# A nanobody against a Pyricularia cyanovirin-N domain-containing protein

A methionine at the start of a strand, beside a loop isoleucine, marked this site on a cyanovirin-N domain-containing protein from Pyricularia. The starting nanobody reached it with both CDR1 and CDR3, while CDR2 lay against the isoleucine. All structures and binding effects described here were computed, not measured.

Target sequence: MKLLHLTLTTAASLSATVQACAHFWGYITHSPIMGDTMDAGSEMVDDGRVVCSNSWSLRLEGDRFIYGCLPGYSLSVAKNGRDARYHAHGDDYTFGLGARSEKYCCIGACDDKGVKISCTDYSWDHWEFC

Starting nanobody: QVQLQESGGGLVQPGGSLRLSCAASGLTGPITLMSWYRQAPGKERELVATTSFVKGVSQYADSVKGRFTISRDNAKNTVSLQMNSLKPEDTAVYYCNLLLMSGGRFVDYWGQGTQVTVSS

The predicted pose of the binder on its target:
């Protein structure tokens, strides 16, 4: 169950914010040898516009990945994939994220010419405000 | 410009030992892993050992476990491979590999290789 916060303003002294459909997807791998990484191509698309992308910028600060975003936006994801924090047009949103699964990560080949390591994945394909 | 310099290869009798070393310079970001790979003539390159600069753990190919030891010196950006109880099957060119995190992506670099020959 997710809690959605939609802010509508109606007065001239207040900003009006109308959230259209937002789409946010991504994939984090936790490797016991390589640490936490996020695959390329993770984006926040808000009202049909890419407003944050890990191809513009991504840094790991403490327990959160911090995305590059357009002015007025911010986006971070917990490195364990449990939540996102999104700022748009003066409002803050928190989303629960992520299906957790296990896979093998590989160093070198994924056969006897390399090393398989058990890794944890966190993936999401999330729609809000629709 | 990132460069890797391997050293320590040579000719040794079966049962002997060698120590390989690889030093990284010109780094553009923090090291994630340093690894040793090997390639014998006519064979595919294979991982021998890897060590994490992030987590401080190491992994080995099954064929070398108990005989080879990888170690690192984080201050010098150097990795070493102690190879004991060498067998003719260990004959190969050994390559150092460096994995960096740069701009949210992994980037790797290769050394030129050092020959190890185990022969009676």
């Amino acid at each position: 169950m997710k809690l959605l916060h939609l802010t509508l303003t109606t007065a001239a002294s207040l900003s009006a914010t109308v959230q259209a459909c937002a789409h946010f997807w991504g994939y984090i791998t936790h490797s016991p040898i390589m640490g936490d990484t996020m695959d390329a191509g993770s984006e926040m698309v808000d009202d049909g516009r890419v407003v944050c992308s890990n191809s513009w910028s991504l840094r790991l600060e403490g327990d959160r990945f911090i995305y590059g975003c357009l002015p007025g936006y911010s986006l971070s994801v917990a490195k364990n994939g449990r939540d996102a924090r999104y700022h748009a047009h003066g409002d803050d949103y928190t989303f629960g994220l992520g299906a957790r699964s296990e896979k093998y990560c590989c160093i070198g080949a994924c056969d006897d010419k390399g090393v398989k390591i058990s890794c944890t994945d966190y993936s999401w394909d999330h729609w809000e405000f629709c | 410009q990132v460069q890797l310099q391997e050293s320590g290869g040579g000719l040794v009798q079966p049962g002997g030992s060698l120590r390989l070393s690889c030093a990284a310079s010109g780094l553009t970001g923090p090291i994630t892993l340093m690894s040793w790979y090997r390639q014998a003539p006519g064979k595919e390159r294979e991982l021998v050992a890897t060590t994490s600069f992030v987590k401080g753990v190491s992994q080995y190919a099954d064929s070398v476990k108990g005989r080879f030891t990888i170690s690192r010196d984080n201050a010098k950006n150097t990795v070493s491979l102690q190879m004991n109880s060498l067998k003719p099957e260990d004959t190969a060119v050994y390559y150092c590999n460096l994995l960096l995190m740069s701009g949210g992506r992994f980037v790797d670099y290769w050394g030129q290789g050092t020959q190890v020959t185990v022969s009676s």

Numbering is sequential along each chain, not by an antibody scheme. Replacements were always in the binder, and each design was made from and compared with the best so far, called the parent.

## CDR2 and the target's isoleucines

The first design, K55Y, replaced a CDR2 lysine that rested on target Pro32 and Ile33. Predicted affinity was lower. No reliable pose emerged, so poor accommodation of the ring beside this loop was only a guess.

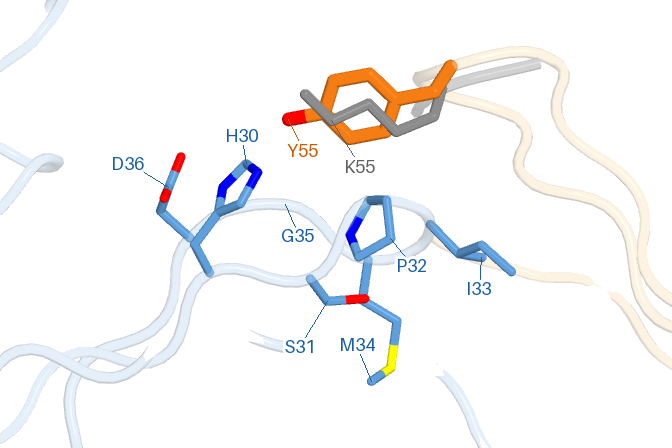
K55Y near target Pro32, Ile33 and Met34, with the old side chain gray, the new one orange and the target's residues blue. Dashes in these pictures mark polar contacts in a single prediction; the text goes by what most predictions agree on, which may be fewer bonds.

T50I changed a CDR2 threonine packed against target Ile107. It was predicted to weaken binding greatly, and the binder could not be placed with confidence. Isoleucine is greasier but also larger, and may not have fitted.

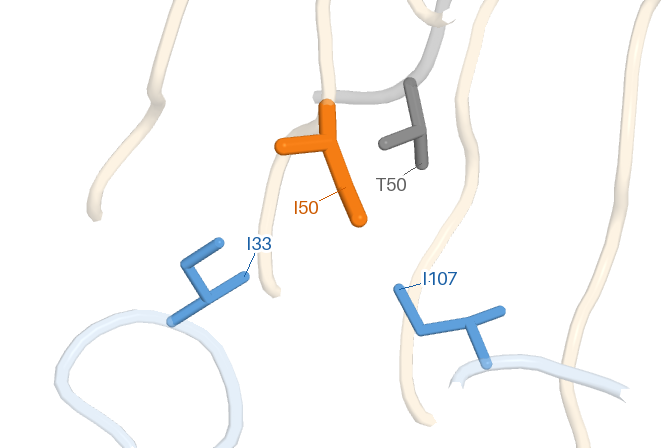
T50I with target Ile33 and Ile107.

T50H and K55L together altered the contacts with target Ile107 and with Pro32 and Ile33, respectively. Predicted affinity was much lower, with no dependable pose. Crowding at binder position 50 would fit both replacements tried there, though Leu55 could have contributed.

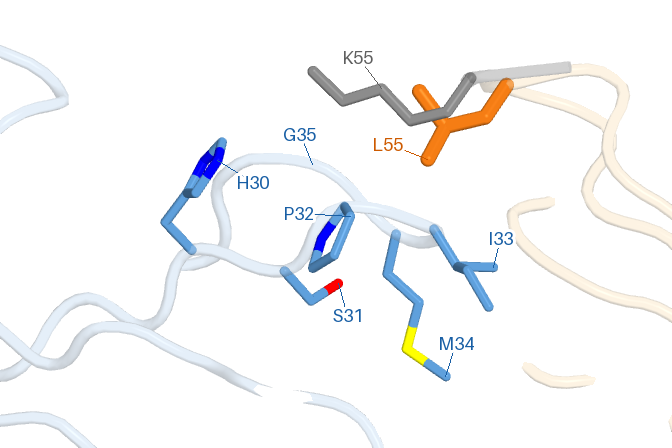
K55L beside target Pro32, Ile33 and Met34.

## The loops around target Met34

V57P replaced a CDR2 valine on target Ile33, and the accompanying F106Y a CDR3 phenylalanine on target Met34 and Thr37. The pair was predicted to weaken binding sharply. With the pose uncertain, neither proline's backbone constraint nor tyrosine's hydroxyl could be singled out.

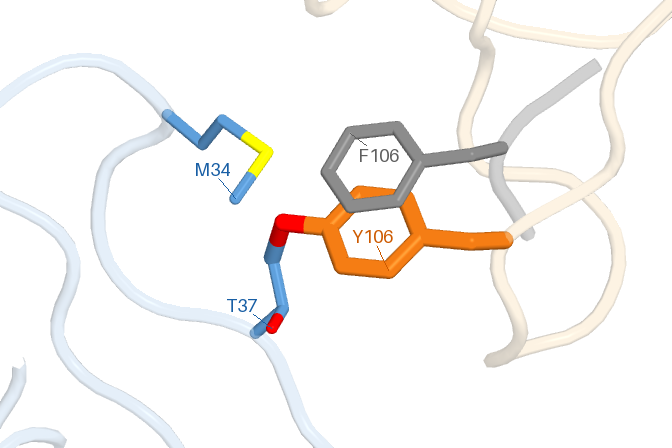
F106Y with target Met34 and Thr37.

T32G removed a CDR1 side chain that leaned on target Met34. Predicted affinity was essentially unchanged. The glycine only grazed the methionine, suggesting that the threonine's contact had been worth little.

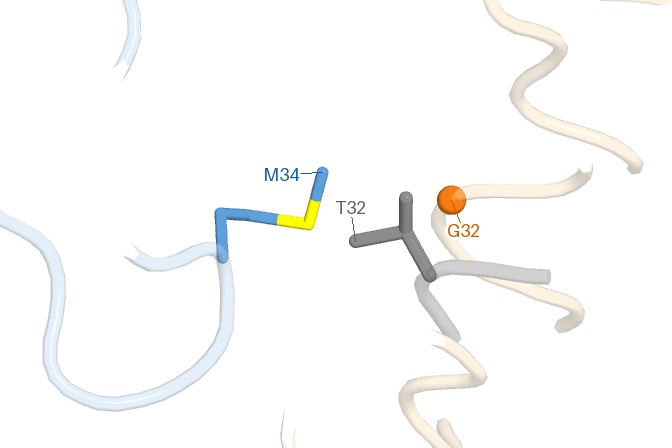
T32G next to target Met34.

L33A shortened the CDR1 leucine touching target Ile33, Met34 and Ile107, while K55V replaced the lysine on target Pro32 and Ile33. Predicted affinity was far lower, and no convincing complex formed. Losing the leucine's hydrophobic bridge was a plausible cause, but was not tested alone.

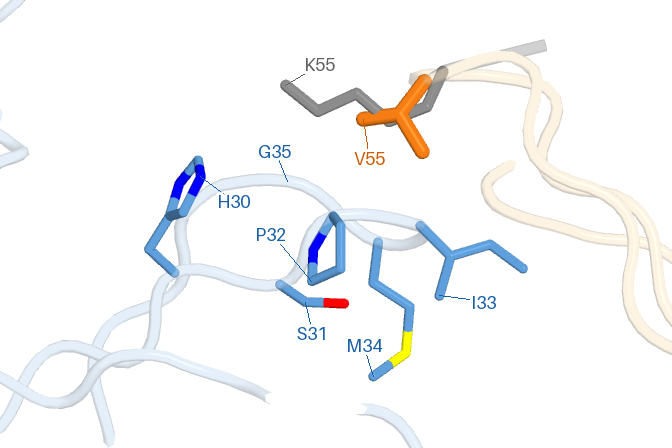
K55V, overlaid on the parent's pose, near target Pro32 and Ile33.

L33Y put an aromatic ring in place of that same leucine, between target Ile33, Met34 and Ile107. This was predicted to weaken binding severely. The pose was unresolved, but a rigid ring with a polar tip may have suited this aliphatic cluster poorly.

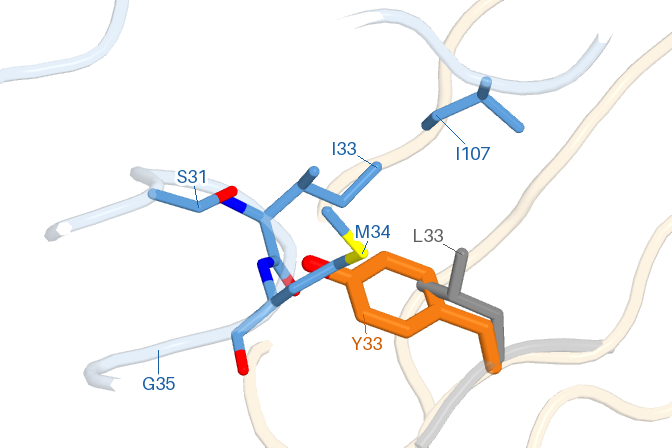
L33Y, overlaid on the parent's pose, among target Ile33, Met34 and Ile107.

S52Y replaced a CDR2 serine that packed on target Ile33 and hydrogen-bonded to its backbone; K55T changed the lysine on target Pro32 and Ile33. Predicted affinity was much lower, without a trustworthy pose. Tyrosine probably could not reproduce serine's short-range bond, although the two effects were not separated.

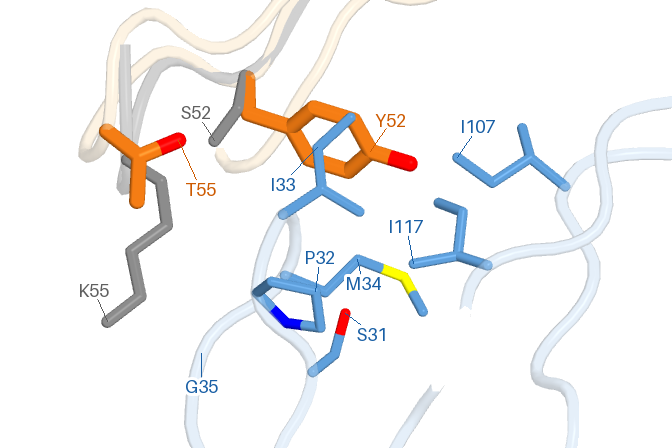
S52Y and K55T, overlaid on the parent's pose, around target Pro32, Ile33 and Met34.

L33F and F106I exchanged the leucine on target Ile33, Met34 and Ile107 and the phenylalanine on target Met34 and Thr37. Together they were predicted to weaken binding greatly, leaving the placement uncertain. Both residues stayed hydrophobic, so shape seemed to matter beyond greasiness.

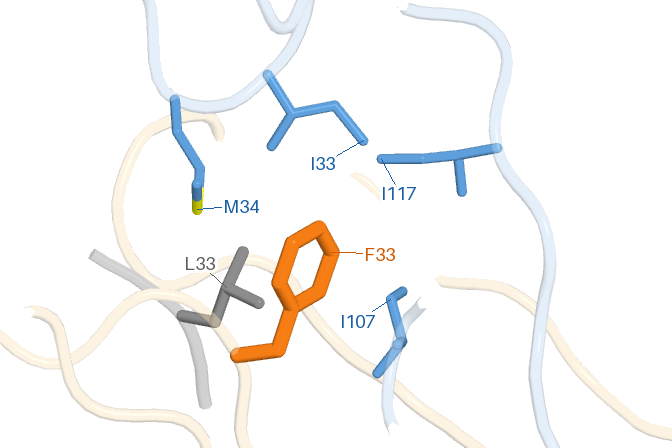
L33F with target Ile33, Met34, Ile107 and Ile117.

## Packing on target Ile33 and Met34

T32R and V57F enlarged the residues touching target Met34 and Ile33, respectively. Predicted affinity was higher, and this design became the parent. Each new side chain kept its position's partner, but the pose shifted. Binder Val54 reached target Ile33, Leu99 met target Met34, and Gly104 made a backbone hydrogen bond to target Thr37. Binder Leu33 left target Ile33, while framework Glu46 lost its packing and Leu47 its backbone bond with target Lys113. Fuller coverage of the hydrophobic pair may have outweighed these losses, though neither replacement could be credited alone.

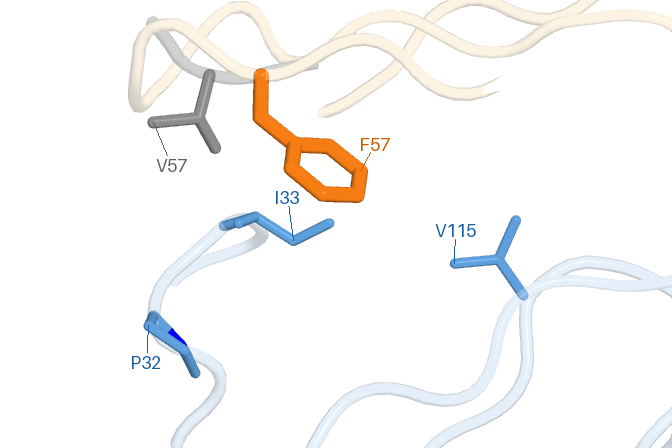
V57F near target Pro32, Ile33 and Val115.

S52R replaced the serine bonded to target Ile33's backbone, alongside L99I at the new CDR3 contact with target Met34. Predicted affinity was far lower, and the model found no firm placement. Arginine, like tyrosine, may have been too long for the serine's place.

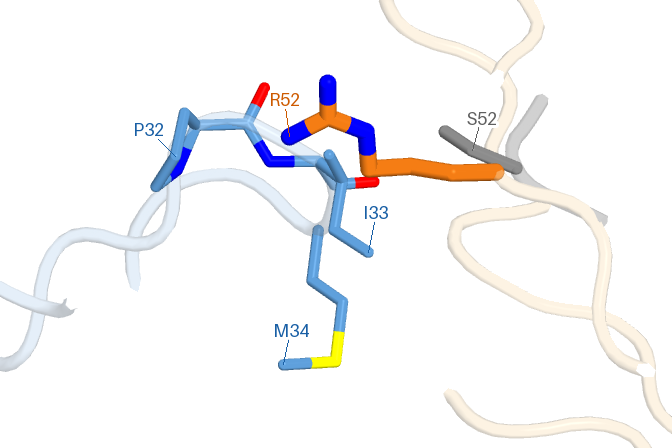
S52R, overlaid on the parent's pose, beside target Pro32, Ile33 and Met34.

F57N exchanged the ring on target Ile33 for a small amide. It was predicted to weaken binding markedly. Asparagine scarcely reached the isoleucine, although binder Leu33, Glu46 and Leu47 regained their lost contacts. Those apparently could not make up for nonpolar packing at binder position 57.

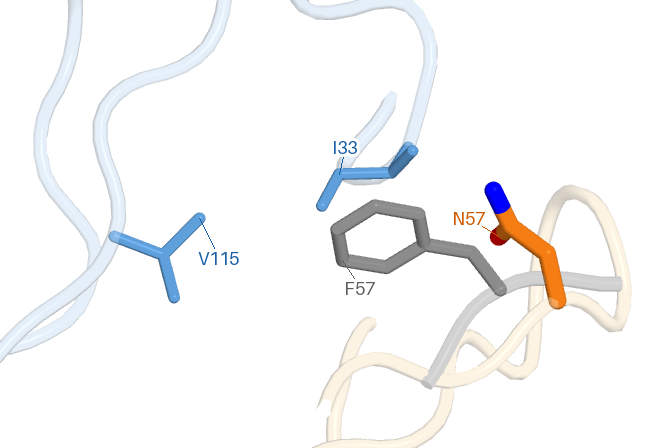
F57N with target Ile33 and Val115.

L99I was then made alone, changing the leucine against target Met34. Predicted affinity was higher, and the replacement was carried forward. Isoleucine touched the same methionine, so the contacts did not explain the gain. The result did implicate S52R in the earlier pair's decline.

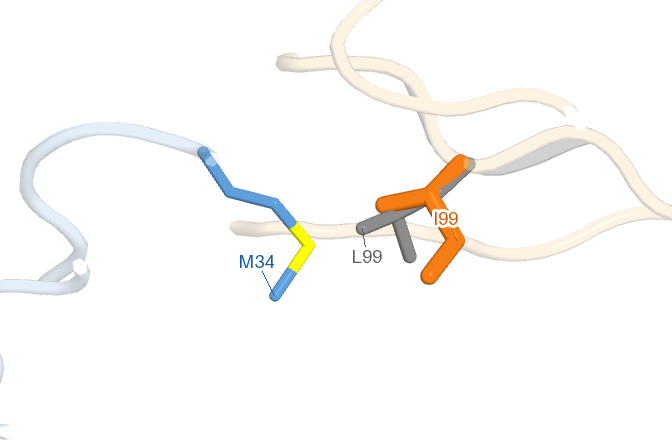
L99I against target Met34.

## CDR3 along the target strand

F106A cut back a phenylalanine that by then lay along target Met34, Gly35, Asp36 and Thr37, with a backbone hydrogen bond to Thr37. Predicted affinity was much lower. Alanine only brushed Thr37, and the bond was gone, although binder Ser52 gained packing on target Ile33. The broad ring had probably held CDR3 against the strand, where glycine leaves the backbone accessible.

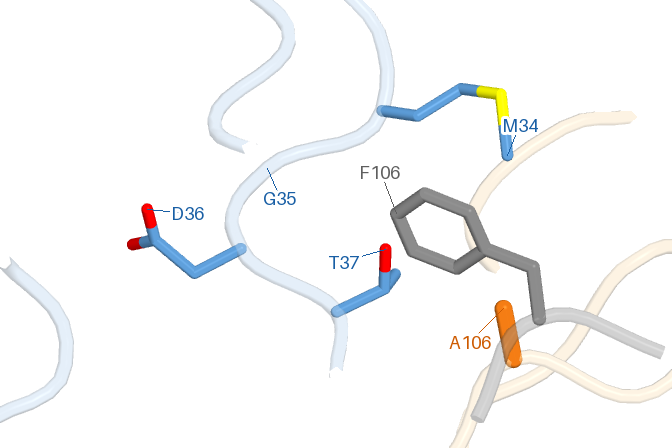
F106A beside target Met34, Gly35, Asp36 and Thr37.

I99W and F106I changed the isoleucine on target Met34 and the ring along target Met34 to Thr37. The combination was predicted to weaken binding. Trp99 still touched Met34, but Ile106 kept only packing on Thr37. Binder Arg32 gained a hydrogen bond to target Met34's backbone, and Leu33 and Ser52 gained packing on target Ile33. Reduced strand coverage was a likely cost, with tryptophan's share unknown.

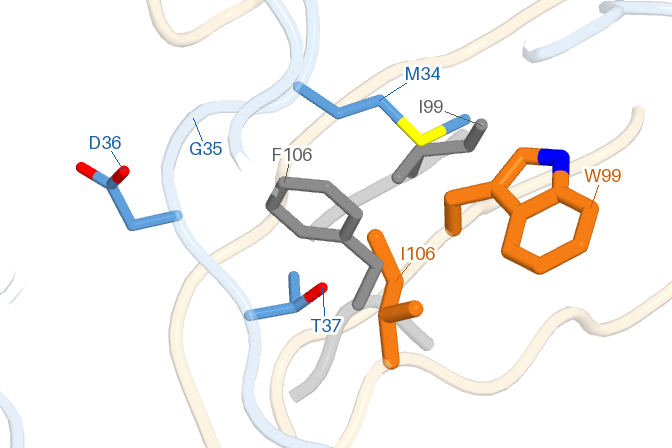
I99W and F106I along target Met34 to Thr37.

## The CDR2 tip

K55V, now alone, replaced a lysine that in this parent only skimmed target Pro32 and Ile33. It was predicted to strengthen binding and was kept. Valine packed on Ile33, as did binder Ser52. A compact nonpolar group seemed to suit this spot better than lysine or tyrosine. This also cast suspicion on L33A in the earlier pairing, though that design had a different parent.

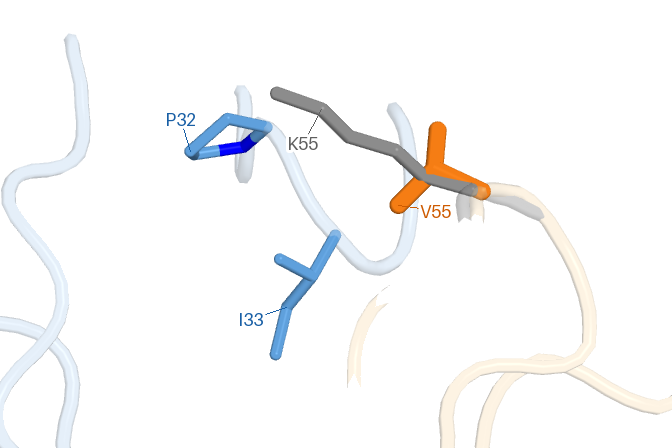
K55V with target Pro32 and Ile33.

G56D added a charge at a CDR2 glycine with no stable target contact. Predicted affinity stayed about the same, and the parent was retained. Aspartate found no lasting partner either, presumably remaining in solvent.

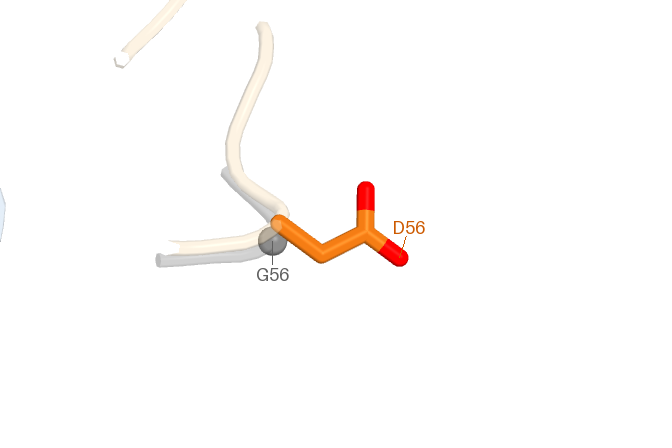
G56D, with no target residue close enough to be drawn.

## The assembled interface

The best design carried T32R, K55V, V57F and L99I. Its predicted affinity was far higher than the starting nanobody's, and its modelled interface was moderately confident.

Final nanobody: QVQLQESGGGLVQPGGSLRLSCAASGLTGPIRLMSWYRQAPGKERELVATTSFVVGFSQYADSVKGRFTISRDNAKNTVSLQMNSLKPEDTAVYYCNLILMSGGRFVDYWGQGTQVTVSS

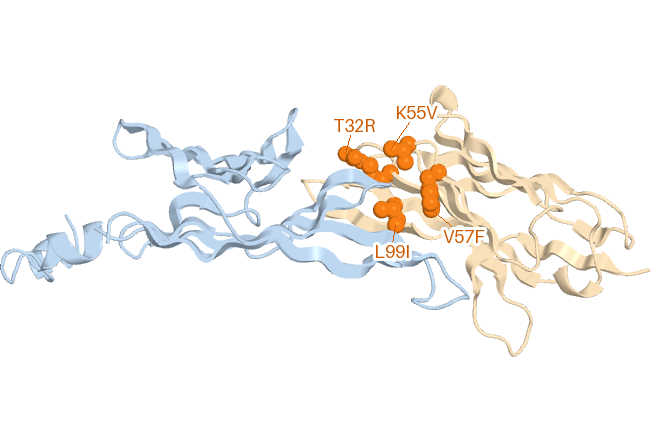
The final complex, with the target pale blue, the binder pale orange and side chains that differ from the start as orange spheres.

The predictions favored close nonpolar packing around target Ile33 and Met34. On Ile33, that meant a compact valine at binder position 55 and phenylalanine at 57, which also reached target Ile117. Against Met34, they preferred isoleucine to leucine at binder position 99 and a phenylalanine at 106 that continued along the strand to Thr37. Binder Leu33 bridged target Met34 and Ile107, and the small Thr50 also met Ile107.

The hydrogen bonds went to the target's backbone: binder Ser52 to Ile33, Arg32 to Met34, Phe106 to Thr37, Gly104 to Met38 and framework Tyr37 to Gly108. Arg32's separate value remained untested, and binder position 56 tolerated a charge.

The predictions argued against enlarging binder Thr50 or Ser52, swapping Leu33 for a ring or alanine, and putting tyrosine at 55, asparagine at 57 or a smaller side chain at 106. Several of these warnings rested on paired replacements or uncertain poses. The clearest came from single replacements that removed Phe57 or Phe106.